Target, an SDR family oxidoreductase: MAAKHGLEGLSKTTALEGAPHGVTSNCVNPAYVRTPLVEKQIADQAQAHGIPEERVLTEVMLRDSAVRRLIEPEEVAEAVAYLCGPRTSFVTGTSLVLDGGWTAH

Starting minibinder, 92 residues: MILFDKGNPEFSPIVKAIYKKAKERYGEEEPIIIYFADEVSPEDLSLKGVKKKVKEEKEKGYISDEEYKLIESVLEGSSSSSLIIVIVYPLN

Co-folded model of the target and the binder:
Amino acid sequence: MAAKHGLEGLSKTTALEGAPHGVTSNCVNPAYVRTPLVEKQIADQAQAHGIPEERVLTEVMLRDSAVRRLIEPEEVAEAVAYLCGPRTSFVTGTSLVLDGGWTAH
Amino acid sequence: MILFDKGNPEFSPIVKAIYKKAKERYGEEEPIIIYFADEVSPEDLSLKGVKKKVKEEKEKGYISDEEYKLIESVLEGSSSSSLIIVIVYPLN
Repeated sequence: MAAKHGLEGLSKTTALEGAPHGVTSNCVNPAYVRTPLVEKQIADQAQAHGIPEERVLTEVMLRDSAVRRLIEPEEVAEAVAYLCGPRTSFVTGTSLVLDGGWTAH
Repeated sequence: MILFDKGNPEFSPIVKAIYKKAKERYGEEEPIIIYFADEVSPEDLSLKGVKKKVKEEKEKGYISDEEYKLIESVLEGSSSSSLIIVIVYPLN
């Protein structure tokens, strides 16, 4: 499995190869999304640290995020749907990061 | 047509939300391929890799002969249709 930067590079290559054929390629990179896997991770960490789940979120998982809540699946879906739209053919070879400001440092 | 690289979308809330929203907003007019990058290899992300993946999904019965031919014609430059590829890759 490729490293994250490797996947972004491969997406850019696919975008460049595909442009003459009407193909676009982009990444969507969400941070923590509210899913059963993430909710289990929160519960497990709360148990292990002996702290409430809210504190796991704010002090451990989302400590470096400016937006201190989980992303909802529908928010990811909006980003993907935008990239699938008819007026986005010039959006190709890029990444849309949904991280509440975590990578903005 | 909306194709996911892991086959069955019913177990992931993210996958379900994407499918629902894309289908409601755009229907099935243009082929959309969505990779979830937990186990995406470099081969999967070239045009050759996309063609191979689509062929595999057809052999599994997840896409129709008509859908397969449309994607193949786009990749070979013989169709005016678009192909949209989105790689969803969680940061954590």

The site spans a target strand (V23 to P30) and the helices beside it. Binder strand 2 pairs with that strand through backbone hydrogen bonds, binder helix 1 lies along target P73 to C84, and the binder segment from V40 to L47 meets target L7 to G18. All structures and binding effects here are model predictions, not experimental findings. Each step mutates the working design, the best so far, and is compared with it.

Step 1 is A17Y+I87W. Binder A17 rests against target P73, and I87 pairs its backbone with target N26 and V28. Predicted binding is reduced. W87 reaches target L7, L10, S11 and C27 and hydrogen-bonds to S25, while Y17 shifts to target E74 and A77. Binder P13 loses target T35, P36 and P73, suggesting that the added bulk displaces helix 1.

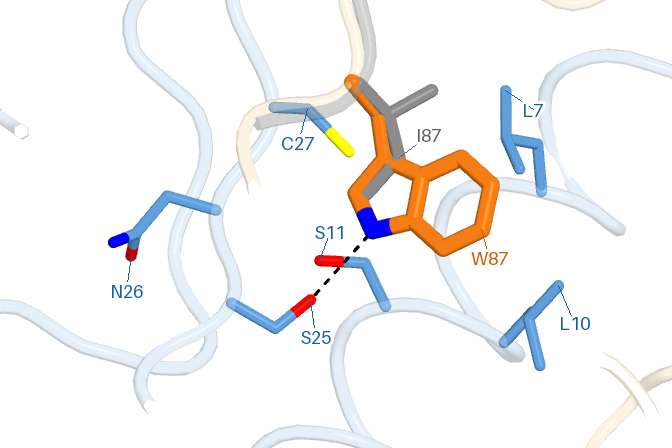
I87W near target L7, L10, S11 and S25, with the old side chain gray, the new one orange and target residues blue. Only one of the repeated predictions is pictured each time, with dashes for its possible hydrogen bonds; only those that persist from model to model count as bonds in the text.

Step 2, I34P, changes a strand 1 residue that only grazes target V80. The variant underperforms in silico. P34 has no lasting target contact, and binder I32 and N92 lose target C84 and Y32, respectively. Proline lacks a backbone NH and may disturb the binder's own sheet.

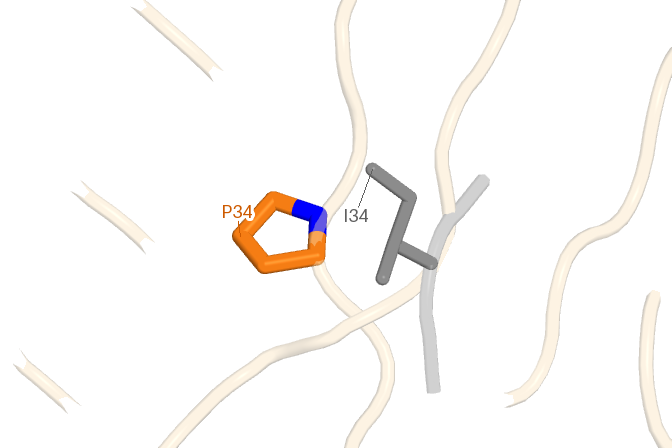
I34P, with the old binder laid onto the new pose and no target residue close enough to draw.

In step 3, Y26L+I32L, both original residues touch target C84. Y26 also covers target A81, G85 and P86 and hydrogen-bonds to the A81 backbone. Predicted binding is essentially unchanged, and neither mutation is kept. Both leucines contact only C84, so the tyrosine's wider reach and hydrogen bond appear dispensable here.

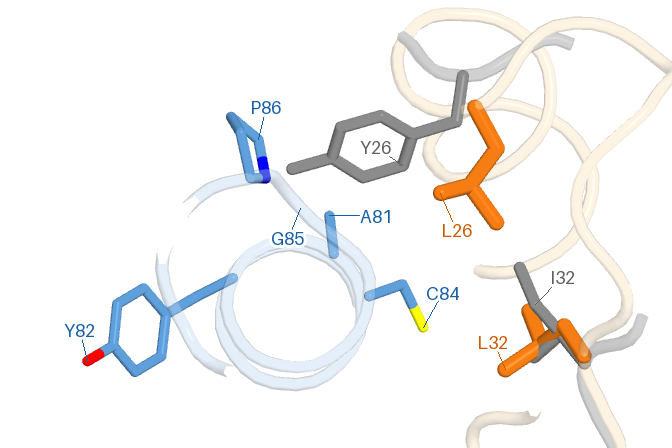
Y26L+I32L beside target A81, C84, G85 and P86.

Step 4 makes K21M in helix 1, where the lysine lies against target A77, E78 and A81 and forms a salt bridge with E78. The two designs perform about equally in silico, and K21 stays. Methionine touches the same residues without the salt bridge, implying that the charge adds little.

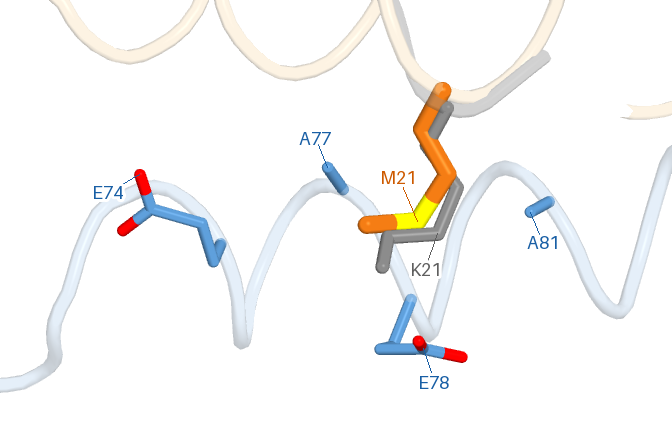
K21M with target A77, E78 and A81.

Step 5 combines A37V+E76Y+I87M. Binder A37 and E76 brush target L7 and H21, respectively, and I87 belongs to the paired strand. The combination reduces predicted binding. M87 keeps the pairing and reaches target S11, but V37 and Y76 find no stable partner, and binder P13 loses target P73. No single mutation can be blamed.

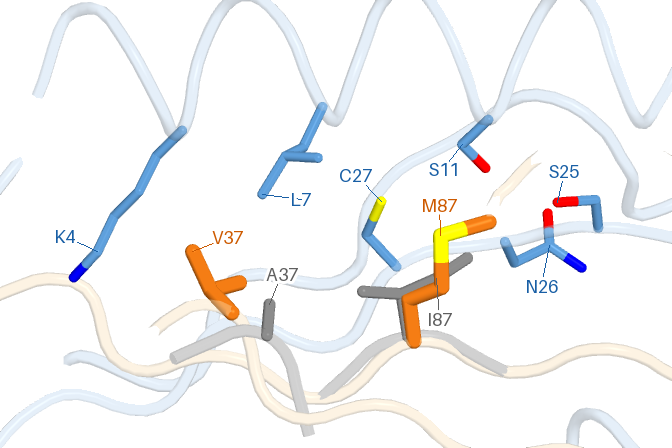
I87M and A37V near target K4, L7, S11 and C27.

Step 6 is I14L+I32E+G77D. Binder I14 sits among target V33, T35 and V76, I32 meets target C84, and the G77 backbone hydrogen-bonds to target H21. Predicted binding is greatly reduced, and the binder can no longer be placed reliably. Reshaping residue 14, putting charge in a nonpolar contact and losing a flexible glycine are all plausible causes.

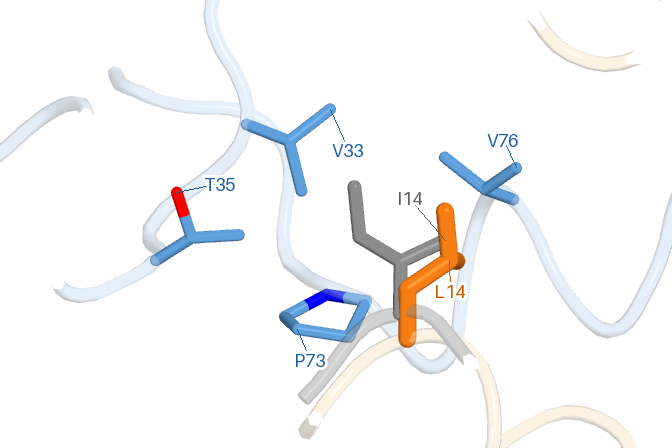
I14L with target V33, T35, P73 and V76.

Step 7 introduces L47I+G77Y+V88W. Binder L47 contacts target E17 and G18, with a backbone hydrogen bond to E17, while G77 bonds to target H21 and V88 touches target P30. This design underperforms in silico. W88 retains P30, but I47 merely skims target T14 and Y77 skims H21. Binder L83 also loses its pairing with target G22, so the lost hydrogen bonds may contribute.

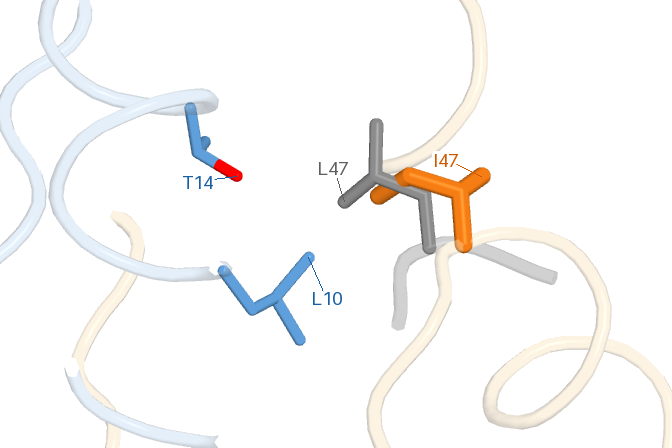
L47I near target L10 and T14, with the old binder laid onto the new pose.

Step 8, N92W, replaces the binder's C-terminal residue, which leans on target Y32. Predicted binding is about the same, so N92 remains. Tryptophan adds target A31, but extra surface at a probably mobile chain end seems to be worth little.

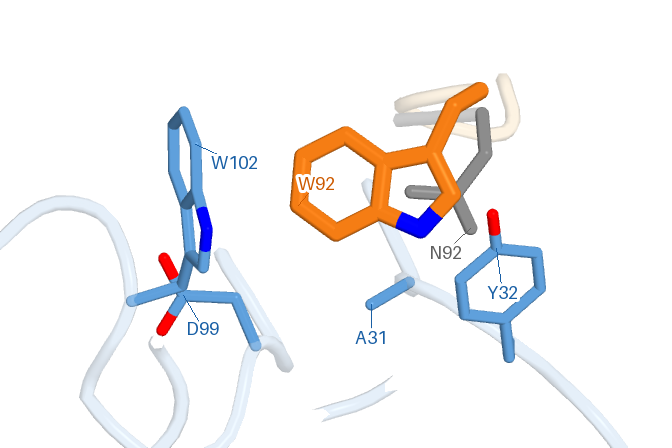
N92W beside target A31, Y32 and W102.

Step 9 is L83W+L91F. Binder L83 touches target V23 and pairs with G22 and T24. At the strand's other end, L91 contacts target K4, N29, P30 and A31. Predicted binding falls sharply. W83 keeps V23 but loses the backbone pairing, and F91 trades K4 and N29 for target W102 and T103. Binder L47 also leaves target E17 and G18, as though the larger rings shift the binder in its site.

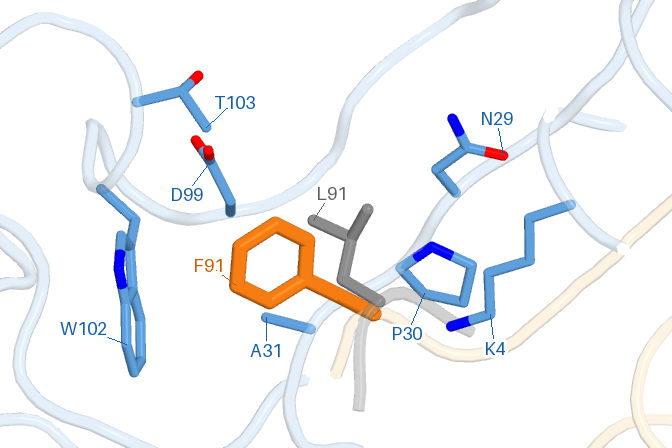
L91F among target K4, N29, P30, A31, W102 and T103.

Step 10, I85V, shortens a binder side chain that lies on target V23 and S25 while its backbone pairs with T24 and N26. The mutant underperforms in silico. Valine preserves the pairing and the S25 contact but no longer reaches V23, a loss of nonpolar packing that probably explains the result.

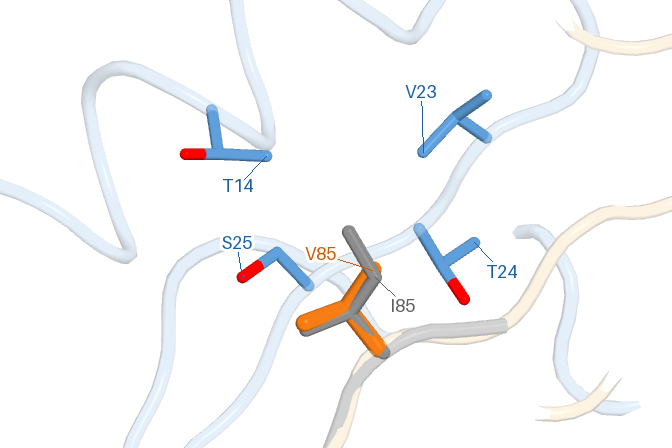
I85V with target V23, T24 and S25.

Step 11 returns to binder N92, next to target Y32, with N92F. Predicted binding shows no real change, and the mutation is not kept. Phenylalanine adds target A31 and W102, yet like tryptophan it gains nothing overall from the larger footprint.

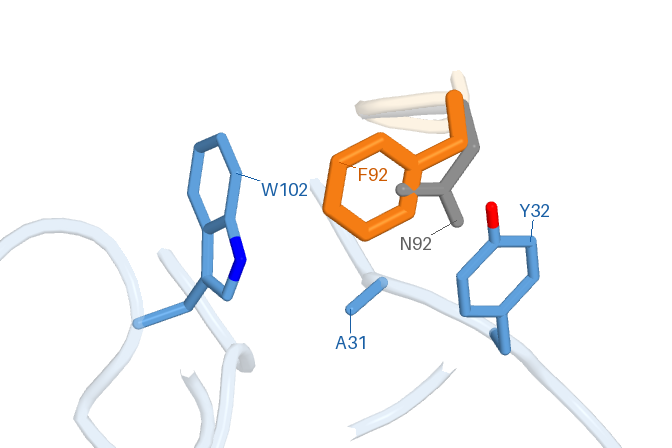
N92F with target A31, Y32 and W102.

Step 12 is I84L, at a binder strand 2 position touching target C84. Predicted binding is reduced. Leucine still touches C84, and the contacts offer no clear explanation. Its different branching may fit this spot less well.

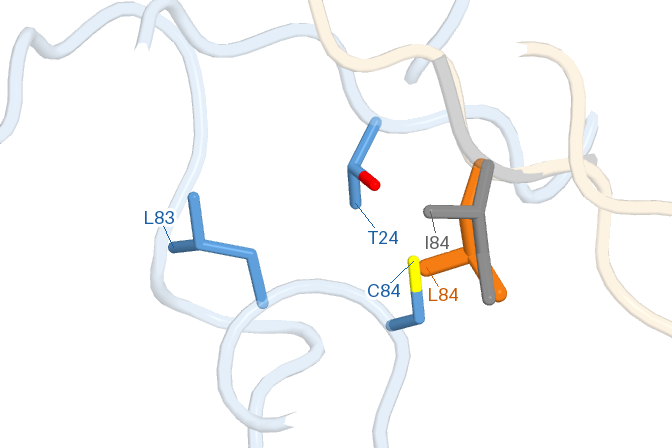
I84L near target T24, L83 and C84.

Step 13 joins I14S+L91V. Binder I14 occupies the patch formed by target V33, T35 and V76, and L91 lies across target K4 and N29 to A31. The pair underperforms by a wide margin in silico, and no dependable bound arrangement emerges. Both mutations remove nonpolar surface, a likely cause, although their effects cannot be separated.

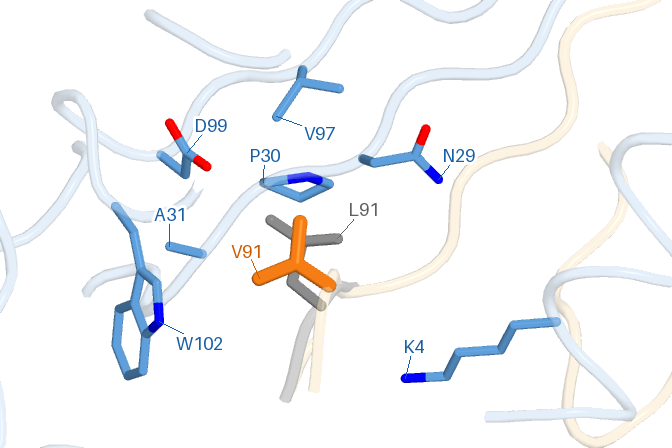
L91V with target K4, N29, P30 and A31.

Step 14 is Y89E. The binder tyrosine lies against target K4 and L7, and its backbone hydrogen-bonds to target V28 and N29. Predicted binding is greatly improved, and this becomes the working design. Glutamate makes the same contacts, so they do not explain the gain. A negative charge may suit the nearby K4, although no salt bridge is seen, or the ring may have crowded the site.

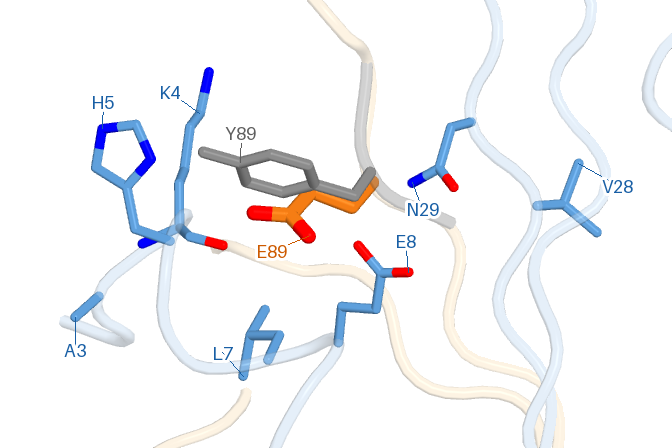
Y89E near target K4, L7, V28 and N29.

Step 15 applies L70R+V74I+I84S. In binder helix 3, L70 has no persistent target contact and V74 grazes target H21 and V23. Binder I84 touches target C84. The variant outperforms the working design in silico, and all three mutations are carried forward. R70 stays off the interface, I74 remains marginal and S84 keeps C84, while binder Y26 gains a hydrogen bond to the target G85 backbone. Given the leucine result, a smaller residue 84 may ease the fit, but its effect is not isolated.

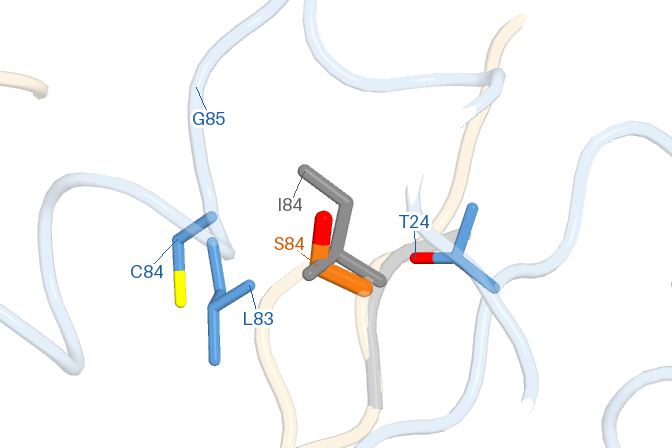
I84S near target T24, L83, C84 and G85.

Step 16 is A22L+S82K. Binder A22, in helix 1, makes no regular target contact, and S82, in the loop before strand 2, only brushes target G22. Predicted binding is improved, and both mutations enter the working design. L22 reaches target A81 and C84. K82 lies along target T24 and hydrogen-bonds to T88 and to the backbone of target L83 and G85. Leucine plausibly fills a nonpolar gap while lysine caps the end of the target helix, and either could supply the gain.

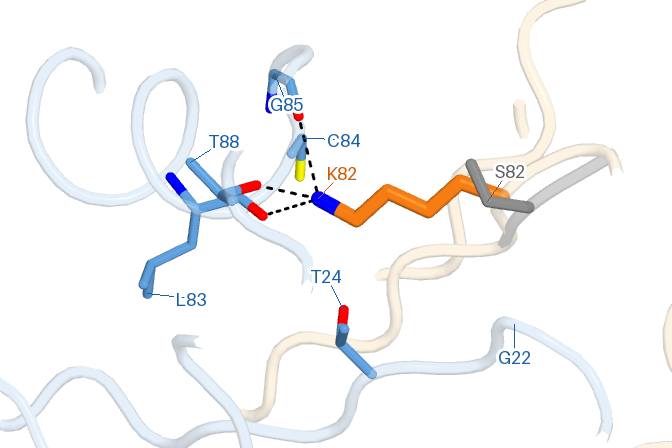
S82K with target T24, L83, G85 and T88.

Step 17 makes Y26F+I74E+E89Y. Binder Y26 covers target A81 and C84 to P86, I74 is at the fringe of target H21 and V23, and E89 touches target L7. Predicted binding is strongly reduced. F26 loses P86 and the hydrogen bond to A81, E74 stays peripheral, and Y89 contacts target K4 and bonds to its backbone. Undoing step 14 is the likeliest cause, though the other mutations may contribute.

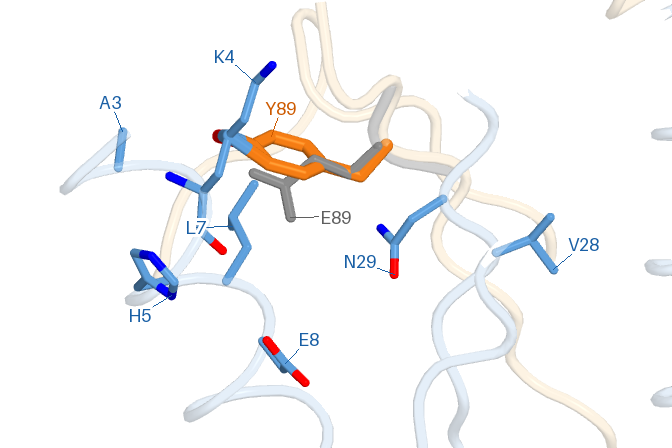
E89Y near target K4, L7, V28 and N29.

Step 18 is Y26V+L83H+I85Q. Binder Y26 sits at the end of the target helix carrying A81 and C84, and binder L83 and I85 both touch target V23. In silico, the variant underperforms badly. The strand pairing survives, but V26 hardly reaches the target, and Q85 loses V23 while gaining a hydrogen bond to target S25. As with I85V, poorer nonpolar cover of V23 may be part of the cost.

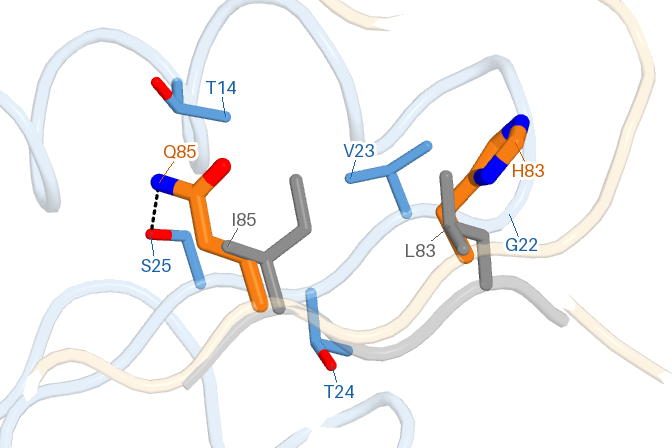
I85Q and L83H with target G22, V23, T24 and S25.

The best design is that of step 16, carrying A22L+L70R+V74I+S82K+I84S+Y89E. Its interface is modelled with confidence, and its predicted binding is greatly improved over the start.

Final sequence: MILFDKGNPEFSPIVKAIYKKLKERYGEEEPIIIYFADEVSPEDLSLKGVKKKVKEEKEKGYISDEEYKRIESILEGSSSSKLSIVIVEPLN

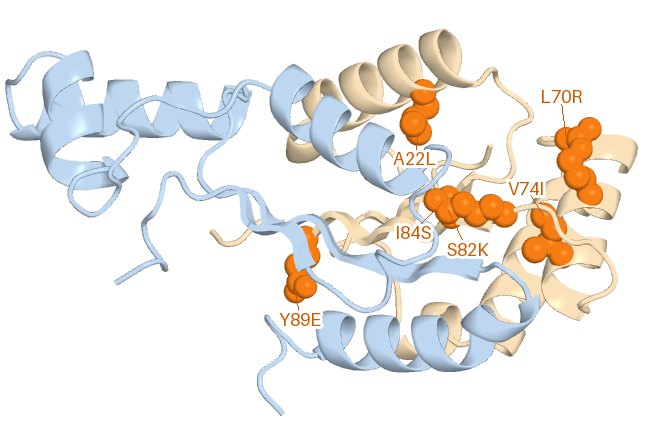
The final complex, with the target pale blue, the binder pale orange and side chains that differ from the start as orange spheres.

Overall, the predictions favor a binder whose residues 83 to 91 pair with target G22 to P30, with isoleucine at 85 to reach target V23 and glutamate rather than tyrosine at 89, near target K4 and L7. Helix 1 supplies nonpolar side chains, I14 against target V33, T35 and V76 and I18 against target A77 and V80. Leucine at binder position 22, lysine at 82 and serine at 84 are favored around the end of the target helix at C84, though only as parts of combined changes. The same caveat applies to retaining binder I14, L47, G77, L83, I87 and L91.

The predictions argue against proline at binder position 34, leucine at 84 and valine at 85 and, less certainly, against large aromatics at 17, 83, 87 and 91. The K21 salt bridge and the Y26 hydrogen bond appear optional, and aromatics at 92 add contacts without improving predicted binding.